# Mutating a minibinder against a nuclear transport factor 2 family protein

The starting design is a helical, 63-residue minibinder that lies across the strands of its target, a nuclear transport factor 2 family protein from Sphingomonadaceae.

Target: MSDQGAVARRVAEKCRQFENRFRAGQLAVMVQEFYLPDAIMEGRELPAQIGHEAITRLFIEVREVCRSIEIEIDPITVIGPVAFGNITNRNTLMTGDVEIHRVLMIWQEKDGDWFVSRDFFFAEQGLLLSELDLVPLVERRPARNRKPRGQVASKAQAR

Starting design: MTEDEVMEEVFKIVEKENERYLGYIKELFELGATAEELINTIPFDMPQLKEVLYELGSKVEDQ

Backbone model:
């Protein structure tokens, strides 16, 4: 009801600020404002980046080849303290080319505000991701915060 | 088809694409997202996959 409209407006505000921070190169504060401390960013061909430190390092490398990110936001579904929906990132590269990414964003309410908890994206060409030299940036050997795989979730829990 | 039955077929299709993404949509379903809400948010690489999933979602019983 009222929460869905308010959440959508707040998400849009955070996305606008994200765009401004990225363009200004203020990447550490950008990540702190936008993501939960234990957020996971990953993609079809991107190993999981867990937490502010890893995600910030990723965006530092992204900022070397990408001038700006513009975010188009699809309708948001709100389920209590969780919200989700797609966004479309239009990444303007230093070359002037534009790369379009489709992204699932999962948001979580924390301390009266909303933060991204999960960020999953696809690169259309995939080529650009390989140019970012994003070979595993996760420093942790163990992936203890990983979600159960599909097989695990299909057990008696569905009863 | 029940919503659970539809989502089992959705899970099978998504599993072929990406196991990590599958985990996310299962989590959202358990939190209460409907099959329609989840299918509408699945990022598609191909129009054929999109149409298959939308057709599958249309089979959810209205209850």

The binder's helix 2 lays Y21, Y24 and L28 on a hydrophobic surface formed by target F84, L104, I106 and F120. Helix 3 adds L38 and T41 against target F84, while binder E17 and R20 form salt bridges with target R44 and E42, respectively.

All structures and outcomes here are computed, with no affinity measured. Each candidate mutates the baseline, the best design so far.

## Candidate 1: Y21→V, Y24→R

Problem: Binder Y21 contacts target L104 and F120; Y24 hydrogen-bonds to target E42 and contacts I106, R118 and F120. What do Y21→V and Y24→R do?

Solution: Predicted affinity is far lower, and no reliable pose emerges. Losing both rings probably leaves the hydrophobic surface poorly covered.

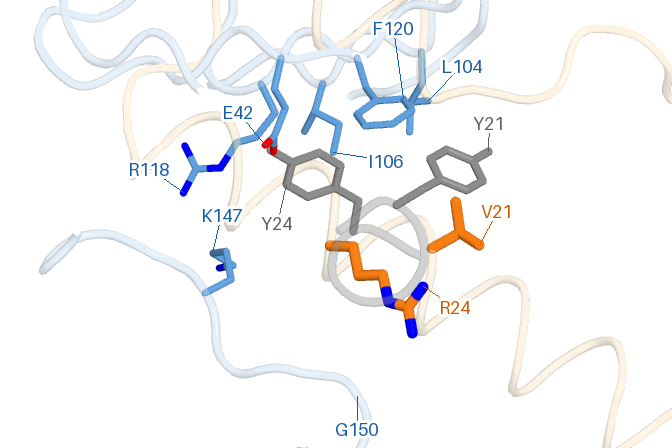
Y21→V and Y24→R overlaid on the baseline pose near target E42, L104 and F120, with old side chains gray, new ones orange and target residues blue. The close-ups each come from a single predicted structure, whose polar contacts are dashed; the description keeps to bonds found in a majority of the models.

## Candidate 2: R20→F, E27→I, I42→V

Problem: Binder R20 pairs with target E42 and hydrogen-bonds to the G43 backbone; binder E27 and I42 make no lasting contact. How do R20→F, E27→I and I42→V fare?

Solution: This is expected to be a weaker binder, with an uncertain pose. Phenylalanine can make neither of arginine's polar bonds, a plausible cause.

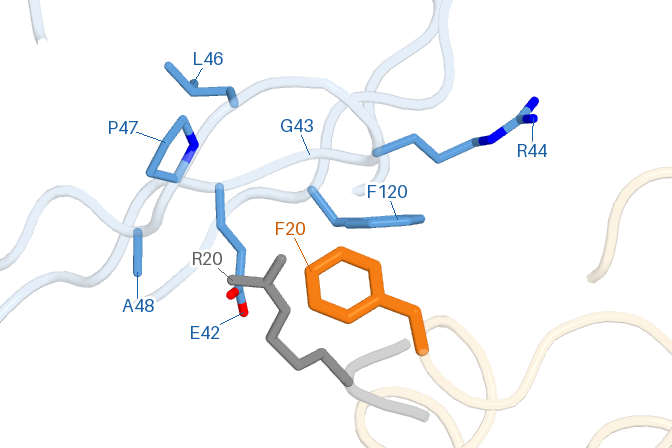
R20→F beside target E42, G43 and R44.

## Candidate 3: N18→D, Y24→I, E51→D

Problem: Binder N18 touches target F120, Y24 spans target E42, I106, R118 and F120, and E51 has no steady partner. What follows from N18→D, Y24→I and E51→D?

Solution: Predicted affinity increases, making this the baseline. In a shifted pose, D18 still touches F120, D51 stays unengaged, and I24 loses E42 but keeps its other partners. These contacts do not explain the gain.

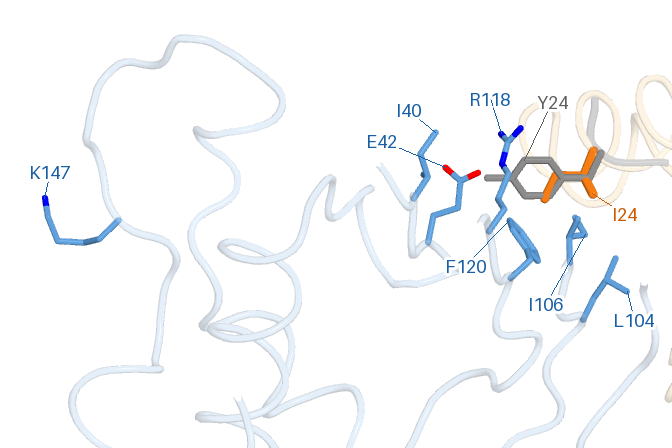
Y24→I among target E42, I106, R118 and F120.

## Candidate 4: E27→L, L28→Y

Problem: Binder E27 now forms a salt bridge with target R118, and L28 rests on target F84 and I106. What about E27→L with L28→Y?

Solution: Predicted affinity decreases sharply, and the binder cannot be placed reliably. Leucine cannot form the salt bridge, and tyrosine may crowd the site.

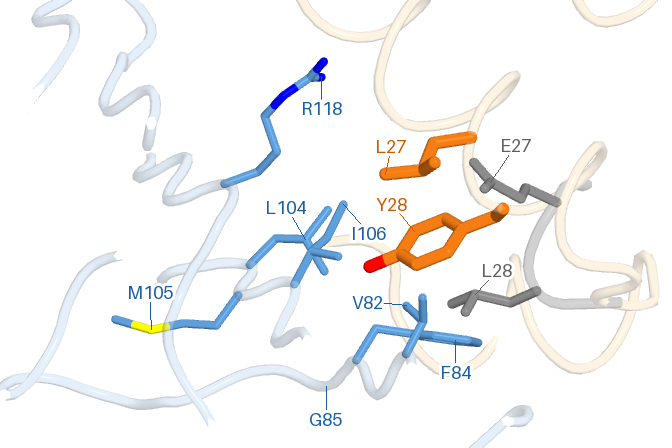
E27→L and L28→Y near target F84, I106 and R118.

## Candidate 5: E17→D, I24→Y

Problem: Binder E17 pairs with target R44; I24 contacts target I106, R118 and F120. How do E17→D and I24→Y compare?

Solution: The candidate is expected to be a stronger binder and becomes the baseline. The pose shifts, D17 keeps its salt bridge, and binder E27 loses its own. Y24 regains the hydrogen bond to E42, which may help, though the mutations are not separated.

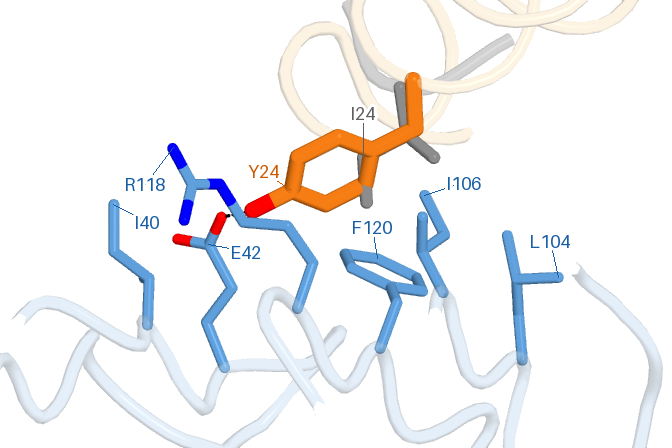
I24→Y among target E42, I106, R118 and F120.

## Candidate 6: R20→L, E37→D

Problem: Binder R20 bonds to target E42 and G43 and touches F120; E37 rests on target T77. What do R20→L and E37→D bring?

Solution: Predicted affinity is lower. D37 still reaches T77 and L20 touches E42 and F120, but arginine's polar bonds are gone, probably at a cost. As the pose moves, binder D17 and D18 also lose their partners.

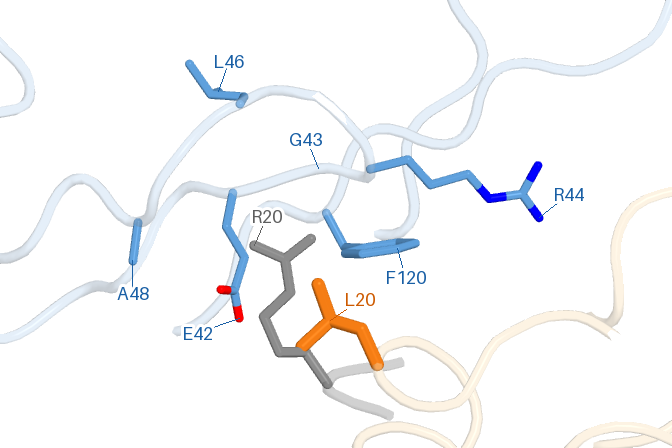
R20→L near target E42, G43 and F120.

## Candidate 7: E37→Y, T41→W, P43→Q

Problem: Binder E37 touches target T77, T41 meets target F84 and N86, and P43 contacts target R102 and F122. How does helix 3 respond to E37→Y, T41→W and P43→Q?

Solution: A much weaker binder is expected. Y37 moves to F84, W41 hydrogen-bonds to N86 and touches L104, and Q43 disengages. Binder L38 loses F84 and Y21 loses L104, suggesting that the new rings displace existing packing.

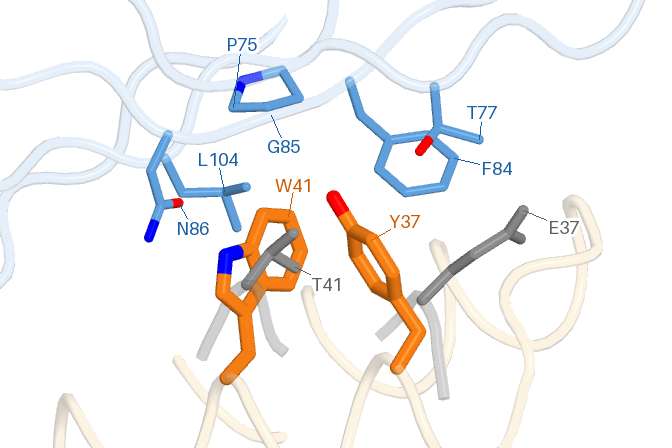
E37→Y and T41→W near target T77, F84, N86 and L104.

## Candidate 8: D17→E, Y24→I, E37→D

Problem: Binder D17 pairs with target R44, Y24 hydrogen-bonds to target E42 amid its packing contacts, and E37 touches target T77. What do D17→E, Y24→I and E37→D do together?

Solution: Predicted affinity decreases greatly. The R44 and T77 contacts persist in a shifted pose, but I24 touches only R118 and F120. This is candidate 3 plus E37→D, so the shorter acid probably contributes to the loss.

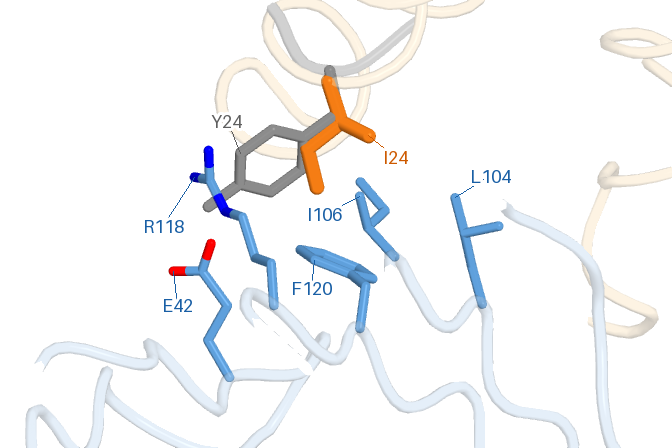
Y24→I near target I106, R118 and F120, with the baseline binder overlaid on the new pose.

## Candidate 9: Y21→V, Y24→D, L28→F

Problem: Binder Y21, Y24 and L28 cover target F84, L104, I106, F120 and F122. What comes of Y21→V, Y24→D and L28→F?

Solution: Predicted affinity is much lower, with no dependable pose. Both tyrosine rings are gone, and aspartate would sit unfavorably near target E42.

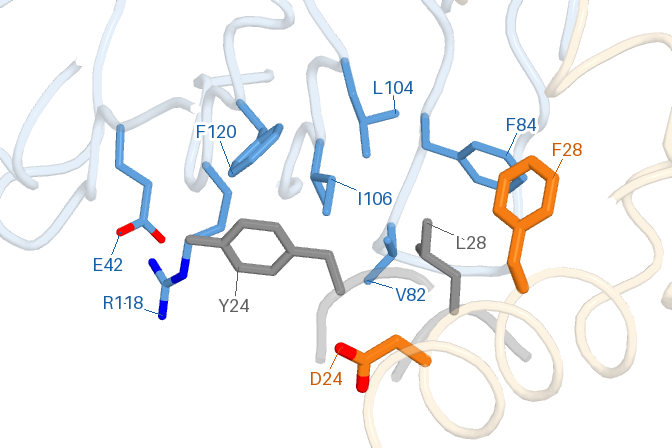
Y24→D and L28→F overlaid on the baseline pose near target E42, F84 and I106.

## Candidate 10: D18→W, L28→W

Problem: Binder D18 touches target F120, and L28 lies against target F84 and I106. How do D18→W and L28→W fare?

Solution: The result is expected to be a far weaker binder, and its placement is uncertain. Either tryptophan may be too bulky.

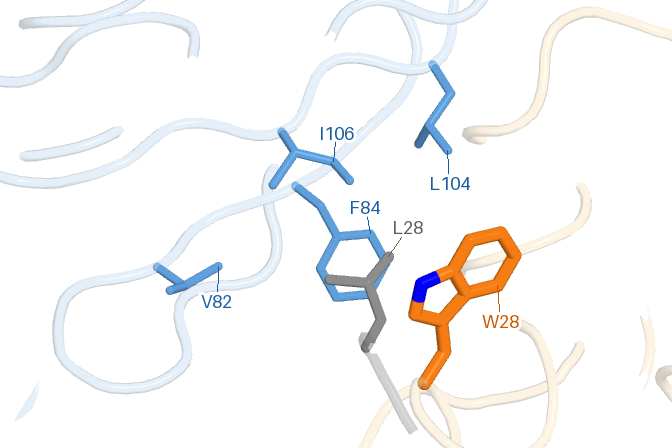
L28→W overlaid on the baseline pose near target F84 and I106.

## Candidate 11: D18→N, L22→A

Problem: Binder D18 sits against target F120, while L22 has no lasting target contact. What follows from D18→N and L22→A?

Solution: Predicted affinity increases greatly, giving a new baseline. N18 keeps F120 and A22 remains unengaged. Binder R20 leaves F120 and P43 leaves F122, but binder F44 gains target N86 and R102, and D45 gains F122. The shifted pose may seat helix 3 better, though neither mutation can be credited alone.

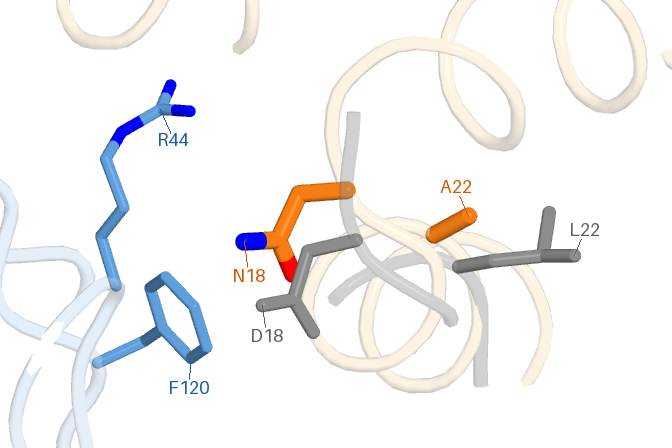
D18→N and L22→A with target R44 and F120.

## Candidate 12: L28→V, L38→F

Problem: Binder L28 and L38 both contact target F84, and L28 also meets I106. What about L28→V with L38→F?

Solution: Predicted affinity is far lower, and no convincing pose forms. Both replacements are hydrophobic, so shape probably matters around F84.

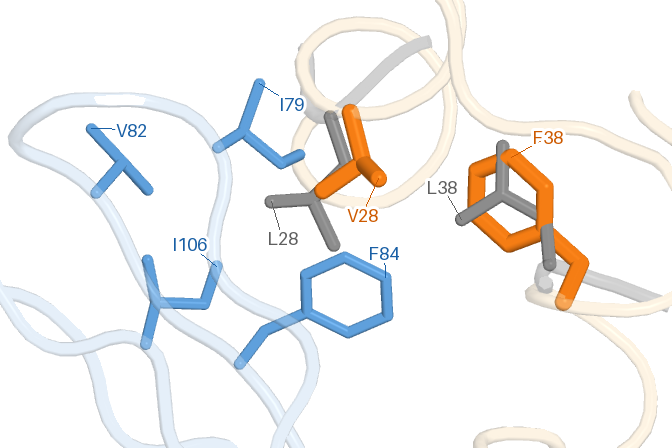
L28→V and L38→F overlaid on the baseline pose near target F84 and I106.

## Candidate 13: G32→S, E37→D, T41→S

Problem: Binder G32 grazes target I79, E37 touches target T77, and T41 meets target F84 and N86. What do G32→S, E37→D and T41→S do?

Solution: Predicted affinity decreases steeply, leaving the pose unresolved. The smaller helix 3 side chains may pack less well, and the loop may need glycine's flexibility.

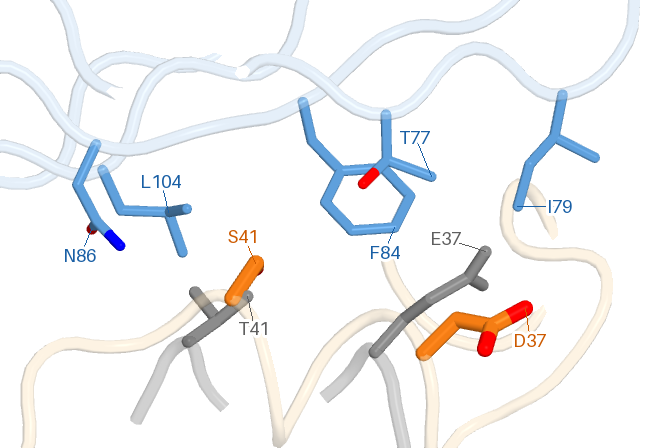
E37→D and T41→S near target T77, F84 and N86.

## Candidate 14: D17→N, F44→R

Problem: Binder D17 now only brushes target R44; binder F44 contacts target N86, I87 and R102. How do D17→N and F44→R compare?

Solution: A far weaker binder is expected. N17 hydrogen-bonds to target R44, but the binder's new arginine meets target L127, L129 and L132 in an altered pose, and binder D45 and M46 lose F122. A positive charge probably suits the site beside R102 poorly.

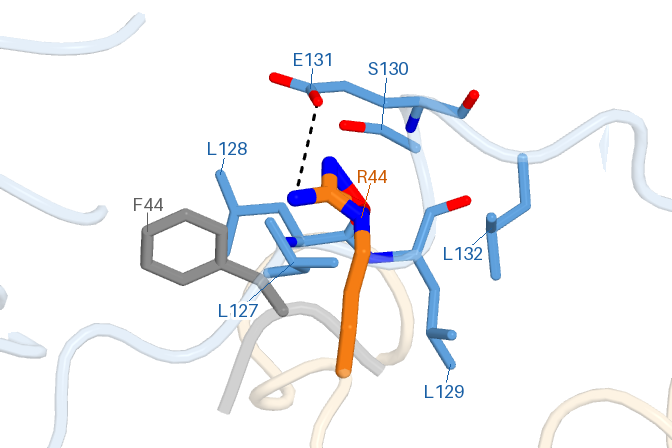
F44→R near target L127, L129 and L132, with the baseline binder overlaid on the new pose.

## Candidate 15: Y24→L, L28→I

Problem: Binder Y24 reaches target E42, I106, R118 and F120; L28 covers target F84 and I106. What comes of Y24→L and L28→I?

Solution: Predicted affinity is much lower. I28 keeps both partners, while L24 gains L104 but loses E42 and F120. Binder E37 and F44 also lose packing, so the shift may unseat helix 3.

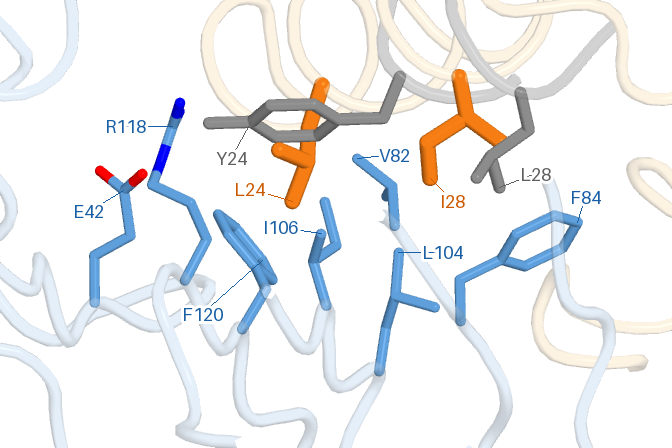
Y24→L and L28→I near target E42, F84, I106 and F120.

## Candidate 16: R20→H, Y24→W

Problem: Binder R20 and Y24 both bond to target E42, and R20 also to the G43 backbone. What do R20→H and Y24→W bring?

Solution: Predicted affinity decreases sharply. H20 hydrogen-bonds to E42 without the salt bridge or G43 bond. W24 adds target I40 and D119 but loses its E42 hydrogen bond, suggesting that broader packing cannot replace these polar links.

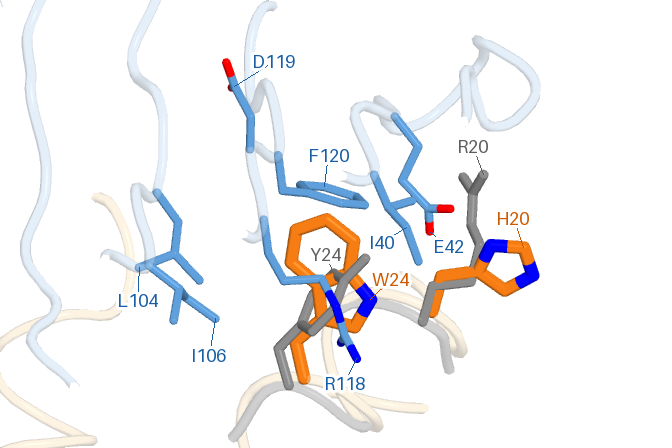
R20→H and Y24→W near target I40, E42 and F120.

## The final design

Candidate 11 is the best overall, with a confidently modelled interface and far higher predicted affinity than the start. Its net mutations are E17→D, L22→A and E51→D.

Final design: MTEDEVMEEVFKIVEKDNERYAGYIKELFELGATAEELINTIPFDMPQLKDVLYELGSKVEDQ

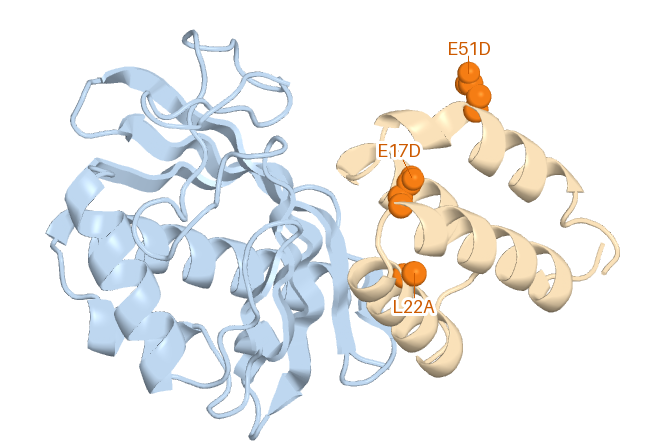
The final complex, with the target pale blue, the binder pale orange and side chains that differ from the start as orange spheres.

## What this target wants

Because mutations come in groups, single-position preferences are inferences. On binder helix 2, the predictions favor arginine at 20 for target E42 and G43, an aromatic ring at 21 over L104 and F120, and leucine at 28 against F84 and I106. At 24 they lean toward tyrosine, which both packs and hydrogen-bonds to E42, although isoleucine appears in one improved candidate.

On helix 3, they favor glutamate at 37 against target T77, L38 and T41 around target F84, and phenylalanine at 44 beside target N86 and R102. They argue against reshaping L28, adding bulky rings at 37 and 41, or placing a charge at 24 or 44.